# Reading a nanobody interface through its mutations

The target is a putative pre-16S rRNA nuclease from Aquificaceae: MKVLALDYGSKRIGLALGDTSLNIASPLGVFENREGVVEKIRNLISEYRVSLLIVGLPLTPRGQKGQRAKEVEEFVKKLRESLPEEIELLMWDERYTTKEAYWLLQDLPPTKRKKLKDSLSAYIILKEYLESL

The starting binder is a nanobody (VHH): QVQLQESGGGLVQAGGSLRLSCTASGRTAGVNSMGWFRQAPGKDREFVAAINLFQGITDNAGSVKGRFTISRDNAKNTVYLQMNSLKPEDTAVYYCAASNYPFLTDLDDVDYWGQGTQVTVSS

A model of the two together, with the target as the first chain:
């Protein structure tokens, strides 16, 4: 099953692509968060035959929805309206991911570190999802 | 779409234990979290406990912390509520709940409800 993870930001959206049958994850970089980005994501889903979309949900440390979480929810609504019903969407609680993202950068070669930096949060979300299976 | 089936309710003496089960069926792929709410006679439905099915994060209401434990068996699409040291105040209808959100602590977060199971704790 092909899986796409998204890290929503006000300026950029981080992307990572994975496959549950192969147990692999790859960073894909970012899209600029501007008019047409939902269509770009839809095209990516079609191109790679993605069946599951995972979107990070940035809750406050106490588990409340701050401004970023509300923006993510609105973005998710736009995605659901644009995507075919058969595409499943999960929101991923990001409160417990920050330390692991940092350590992953330290262990990578410089060339991979640069590529991963731009999509690090999405890549970590996807790795955590794969490990949860 | 998603059906929730509770079991394990009943009558128990104060200080006793019960284990509730809730099995999800139907189109469960989008179900992210599951949990329990309860409603005592004349009171509002209140949160008891929840677990995230993928990340394993649990949350408990303060009134049951240390006495109730929520767990999951994803192979069976089932969550369990182990209720220990039961008190008469725990008497209520217990409702299984499921959500597309990664957390489940508010009535507004619930996407699917079970029919409820009665728990009665005698003094």
């Amino acid at each position: 099953m092909k899986v796409l993870a998204l890290d929503y930001g006000s300026k950029r959206i981080g992307l990572a692509l994975g496959d549950t049958s192969l147990n692999i994850a790859s960073p894909l970089g970012v899209f600029e968060n501007r008019e047409g980005v939902v269509e770009k994501i839809r095209n990516l889903i079609s191109e790679y035959r993605v069946s599951l979309l995972i979107v990070g949900l940035p809750l406050t440390p106490r588990g409340q929805k701050g401004q970023r979480a509300k923006e993510v929810e609105e973005f998710v609504k736009k995605l659901r309206e644009s995507l075919p019903e058969e595409i499943e969407l999960l929101m991923w609680d990001e409160r417990y991911t920050t330390k692991e993202a940092y350590w992953l950068l330290q262990d990578l070669p410089p060339t991979k570190r640069k590529k991963l930096k731009d999509s690090l949060s999405a890549y970590i979300i996807l790795k955590e999802y794969l490990e949860s299976l | 779409q998603v059906q929730l089936q509770e079991s394990g309710g009943g009558l128990v003496q104060a200080g006793g234990s019960l284990r509730l089960s809730c099995t999800a069926s139907g189109r469960t792929a989008g179900v992210n979290s599951m949990g329990w709410f309860r409603q005592a006679p004349g009171k509002d439905r209140e949160f008891v406990a929840a677990i995230n099915l993928f990340q394993g994060i649990t949350d408990n209401a303060g009134s049951v912390k240390g006495r109730f434990t929520i767990s999951r068996d994803n192979a069976k699409n089932t969550v369990y509520l182990q209720m220990n040291s039961l008190k008469p105040e725990d008497t209520a209808v217990y409702y299984c709940a499921a959500s597309n959100y990664p957390f489940l602590t508010d009535l507004d977060d619930v996407d699917y409800w079970g029919q409820g199971t009665q728990v009665t704790v005698s003094s």

Residues are numbered sequentially along each chain, not by an antibody scheme. Every structure and binding effect here is a computed estimate that only an experiment could confirm.

The site centers on a strand of the target running from E88 to D93, with hydrophobic L90, M91 and W92 between those acidic ends. The nanobody's CDR1 loop meets the target's E88, L90 and M91. CDR2 lies against the target's aromatic W92, Y96 and Y129, while CDR3 reaches its L57, L59, K65 and E73. Each mutant is compared with its parent, the best design so far.

## 1. A29→P

Would A29→P tighten or loosen the grip on the target? Neither, the prediction suggests. The binder's A29, in CDR1, rests against the target's E88, and proline does the same. Elsewhere, CDR3 picks up contacts with the target's L57, G63 and R95, but they bring no evident benefit. The starting design remains the parent.

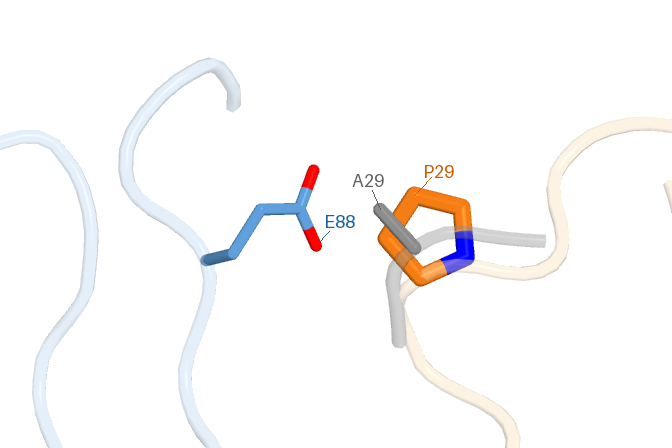
A29→P beside the target's E88, with the old side chain in gray, the new one in orange and the target's residues in blue. The close-ups each come from a single predicted structure, whose polar contacts are dashed; the discussion ignores those that don't recur across predictions.

## 2. Y101→S

Assume Y101→S is introduced. Is binding predicted to drop? Yes, it is. In CDR3, tyrosine lies against the target's K65, E73 and M91 and hydrogen bonds to E73. The mutant cannot be placed reliably on the target, so its contacts are unknown. Serine also has a hydroxyl, but is probably too short to deliver it to the same spot. Tyrosine stays.

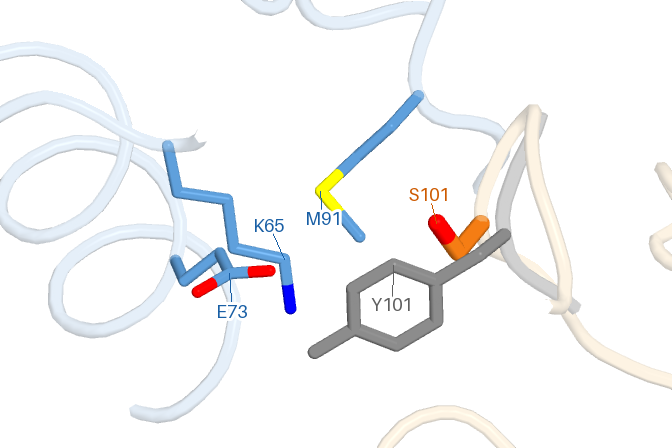
Y101→S with the target's K65, E73 and M91.

## 3. Y101→V

Is predicted binding worse or better with Y101→V? Much worse. Again, no dependable bound arrangement emerges. Valine is hydrophobic, but it is short, branched and has no side-chain donor for the target's E73. Hydrophobic character alone seems insufficient here, and the parent is unchanged.

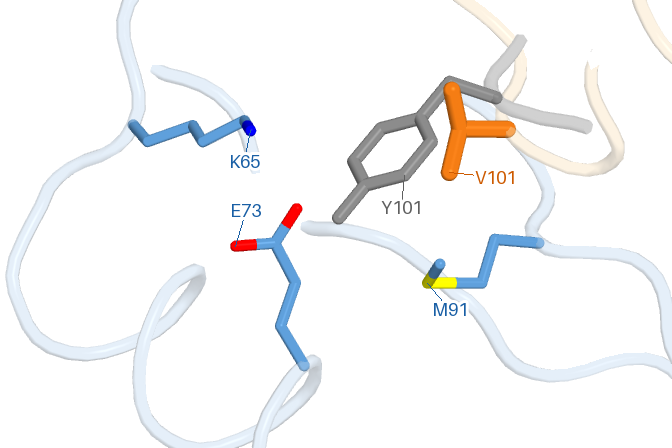
Y101→V near the target's K65, E73 and M91.

## 4. Q55→R

Does Q55→R do anything to binding at all? Yes, it is predicted to strengthen it greatly. This CDR2 glutamine touches the target's W92 and D93 and hydrogen bonds to the D93 backbone. Arginine keeps that bond and the W92 contact, leans on the target's Y96, and forms a salt bridge with its E128.

A long, positive side chain plausibly suits an aromatic surface with an acid beside it. CDR1 also adjusts: the binder's R27 meets the target's E86, and the binder's A29 trades packing against the target's E88 for a backbone hydrogen bond to it and a contact with the target's M1. This mutant becomes the parent.

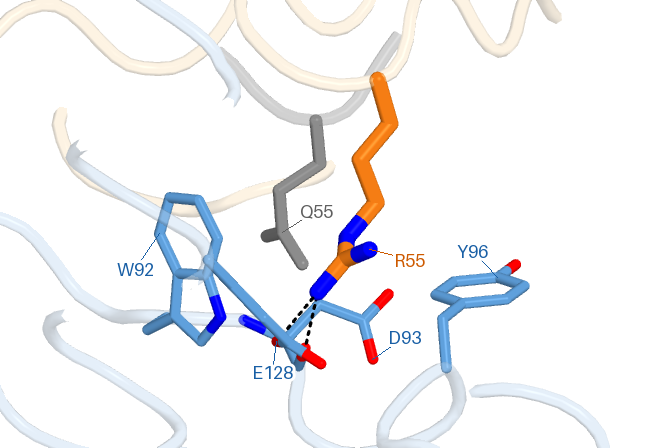
Q55→R among the target's W92, D93, Y96 and E128.

## 5. Y101→W

Would Y101→W tighten or loosen the modelled grip? Loosen it, by a lot. Tryptophan touches the same target residues as the parent's tyrosine (L57, K65, E73 and M91), but the hydrogen bond to E73 disappears. The likely cost is a carboxylate covered without a polar partner, though the larger ring may also fit less comfortably. The parent keeps tyrosine.

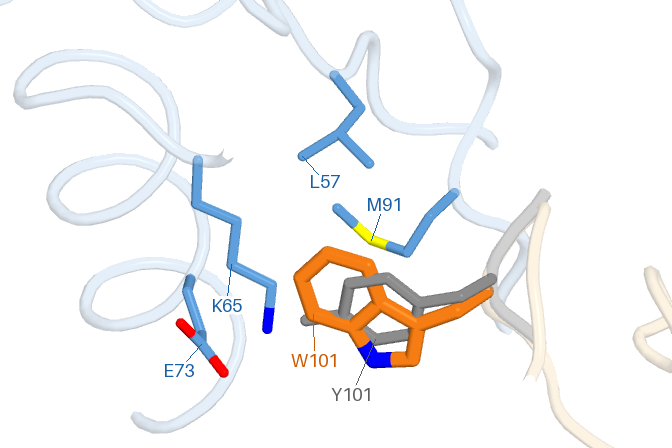
Y101→W with the target's L57, K65, E73 and M91.

## 6. N100→S

Suppose N100→S is made. Is binding predicted to drop? No, it is predicted to rise. The binder's N100, in CDR3, pairs with the target's M91 through a hydrogen bond between their backbones. Serine preserves this, adds a hydrogen bond to the target's R80 and nestles against its L90.

The smaller side chain may simply fit better beside the strand. Meanwhile, the binder's F54 gains contact with the target's L133, and the binder's D109 comes near the target's E73, a potentially repulsive pairing. The new parent carries Q55→R/N100→S.

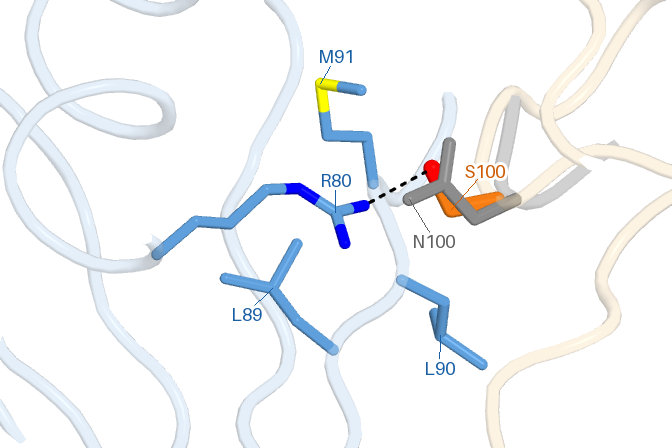
N100→S beside the target's R80, L89, L90 and M91.

## 7. R55→F

Is binding expected to be worse or better with R55→F? Far worse. Phenylalanine might seem a natural neighbor for the target's W92 and Y96, but its ring cannot reproduce arginine's salt bridge to the target's E128 or hydrogen bond to its D93 backbone. That explanation is an inference, since the mutant's placement is uncertain. Arginine is retained.

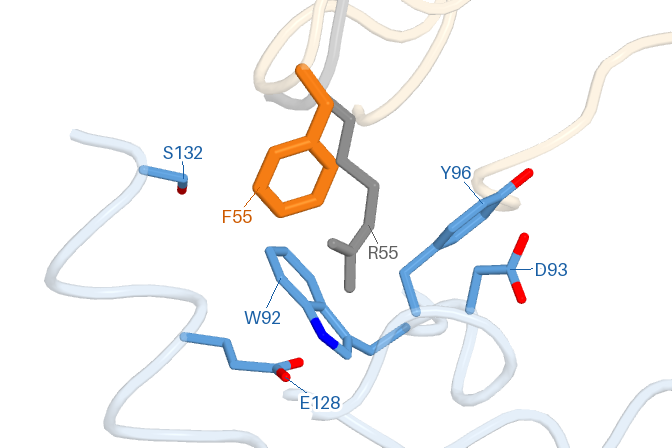
R55→F laid onto the parent's pose, with the target's W92, D93, Y96, E128 and S132.

## 8. S33→A

Does S33→A affect binding at all? Not really, it is computed to be neutral. Neither serine nor alanine makes a lasting contact with the target from this CDR1 position, so removing the hydroxyl appears to cost the interface little. The parent keeps serine.

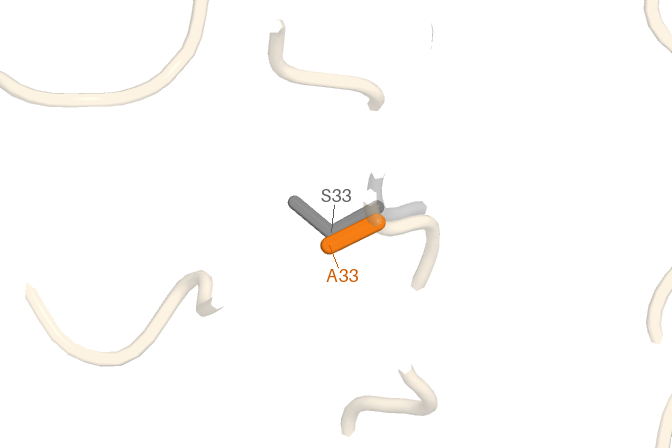
S33→A, with no target residue near enough to be drawn.

## 9. N32→G

Would N32→G tighten or loosen the hold on the target? Neither, going by the prediction. In CDR1, asparagine sits against the target's L90 and hydrogen bonds to its M91 backbone, whereas glycine only grazes L90. The binder's F54, R55 and S100 also lose their respective contacts with the target's L133, W92 and L90. The contacts do not explain why these losses are tolerated. The mutation is not carried forward.

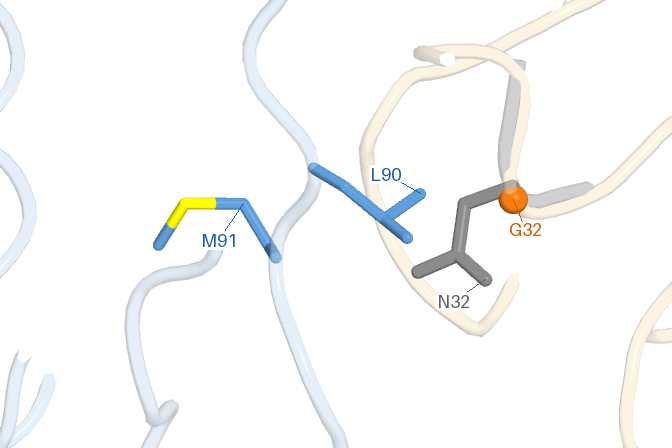
N32→G next to the target's L90 and M91.

## 10. A29→K

Assume A29→K is introduced. Is binding predicted to fall? No, it is expected to stay about level. Lysine keeps alanine's contact with the target's M1 and its backbone hydrogen bond to the target's E88. It also lies against E88, but forms no salt bridge despite the opposite charge. As with proline, the side chain here seems to matter little, and alanine stays.

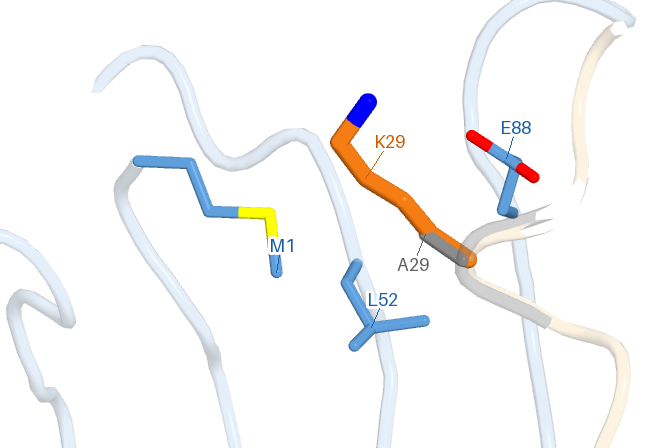
A29→K with the target's M1, L52 and E88.

## 11. S100→R

Is computed binding worse or better with S100→R? Neither; it is about unchanged. Arginine retains the backbone bond to the target's M91 and spreads across its R80, L89, L90 and M91. However, serine's hydrogen bond to R80 gives way to a close approach of positive charges. Wider packing may offset the poorer electrostatics. Serine remains in the parent.

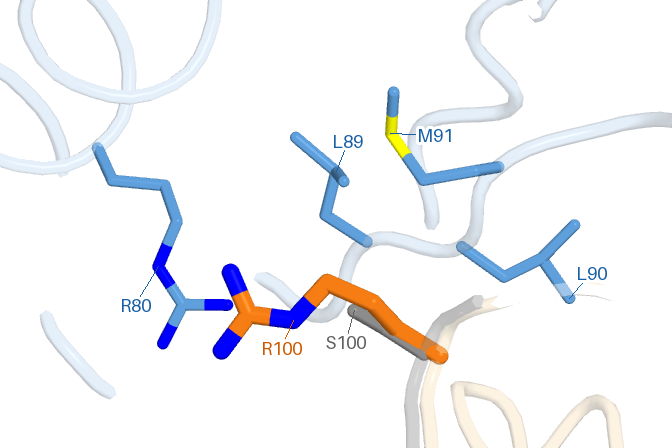
S100→R among the target's R80, L89, L90 and M91.

## 12. R55→G

Does R55→G make any difference to binding? Yes, it is predicted to weaken it severely. Glycine has no side chain to cover the target's W92 and Y96 or reach its E128, and it may make CDR2 more flexible. Either could contribute, though there is no trustworthy bound structure to inspect. The parent keeps arginine.

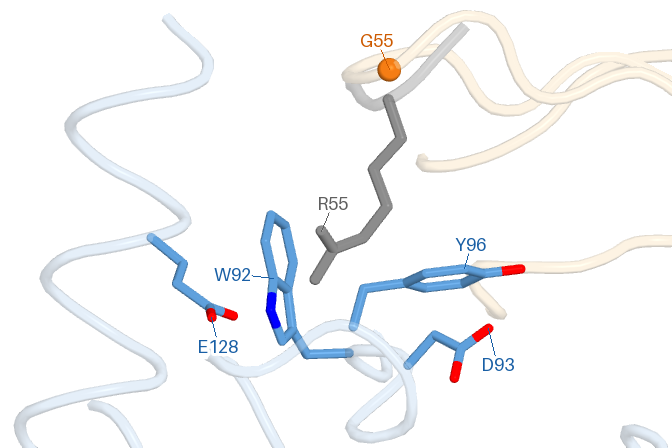
R55→G laid onto the parent's pose, with the target's W92, D93, Y96 and E128.

## 13. Y101→R

Would Y101→R tighten or loosen the predicted grip? Likely neither. Arginine replaces tyrosine's hydrogen bond to the target's E73 with a salt bridge and still touches its M91. It gives up packing against the target's L57 and K65 and brings a positive charge near that lysine, while the binder's D109 no longer sits close to the target's E73.

Set beside serine, valine and tryptophan, this suggests that a polar link to E73 matters more than an aromatic ring. With no clear gain, tyrosine stays.

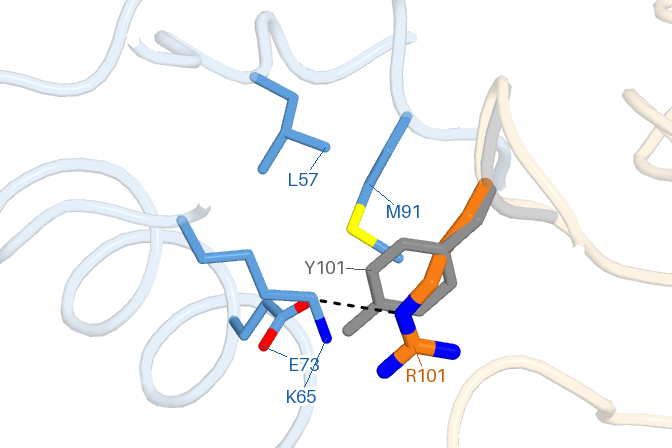
Y101→R with the target's L57, K65, E73 and M91.

## 14. R55→H

Suppose R55→H is introduced. Is binding predicted to drop? Yes, it is expected to weaken. Histidine hydrogen bonds to the target's D93 and touches both that residue and the target's Y96, but lacks arginine's contacts with W92 and E128. The binder's F54 also loses the target's L133. Shorter and mostly uncharged, histidine seems to do only part of arginine's job, so it is not adopted.

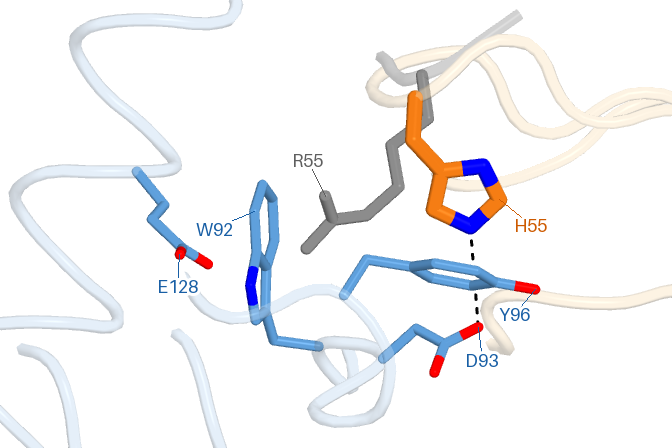
R55→H near the target's W92, D93, Y96 and E128.

## 15. F103→R

Is modelled binding worse or better with F103→R? Better. This CDR3 phenylalanine rests on the target's L57, L59 and K65. Arginine gives up that packing and hydrogen bonds to the backbone of the target's R62, although it also approaches the target's positive R95. A polar contact may suit this loop region, but the contacts alone do not show why the trade pays. This mutant becomes the parent.

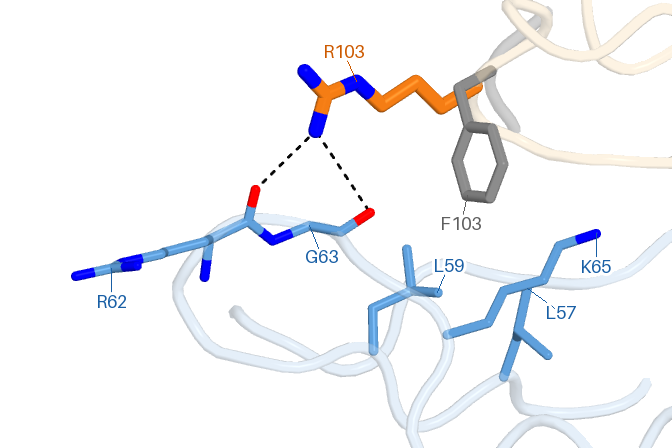
F103→R with the target's L57, L59, R62, G63 and K65.

## The resulting design

The best design overall carries Q55→R/N100→S/F103→R and is predicted to bind far better than the starting nanobody: QVQLQESGGGLVQAGGSLRLSCTASGRTAGVNSMGWFRQAPGKDREFVAAINLFRGITDNAGSVKGRFTISRDNAKNTVYLQMNSLKPEDTAVYYCAASSYPRLTDLDDVDYWGQGTQVTVSS

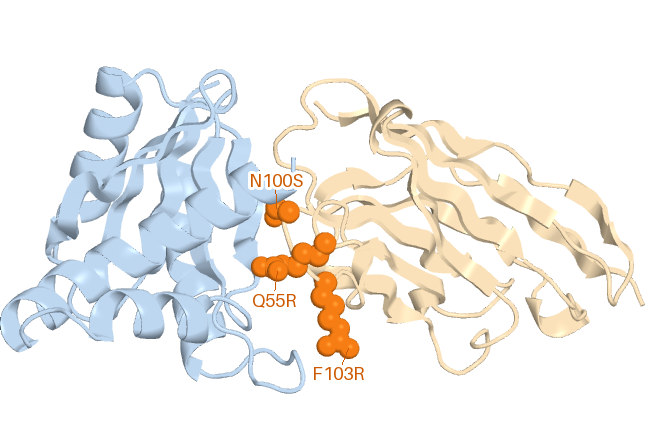
The whole complex, with the target in pale blue, the binder in pale orange and the side chains of Q55→R/N100→S/F103→R as orange spheres.

## What this target wants from a binder

The predictions favor side chains that cover the hydrophobic surface around the target's strand while reaching a nearby acid. At binder position 55, that means arginine, which spans the target's W92 and Y96 and pairs with its E128. At binder position 101, it means tyrosine or arginine, either of which engages the target's E73.

At binder position 100, serine is favored over asparagine, and arginine does about as well. Both keep the backbone bond to the target's M91 and reach its R80 and L90. At binder position 103, arginine is favored over phenylalanine. The binder's F54 and P102 supply hydrophobic packing, though no mutant tests their importance.

The changes to avoid, by these predictions, are phenylalanine, glycine or histidine at binder position 55, and serine, valine or tryptophan at 101. The mutations tried at CDR1 positions 29, 32 and 33 make little difference, so the computed preferences lie mainly in CDR2 and CDR3.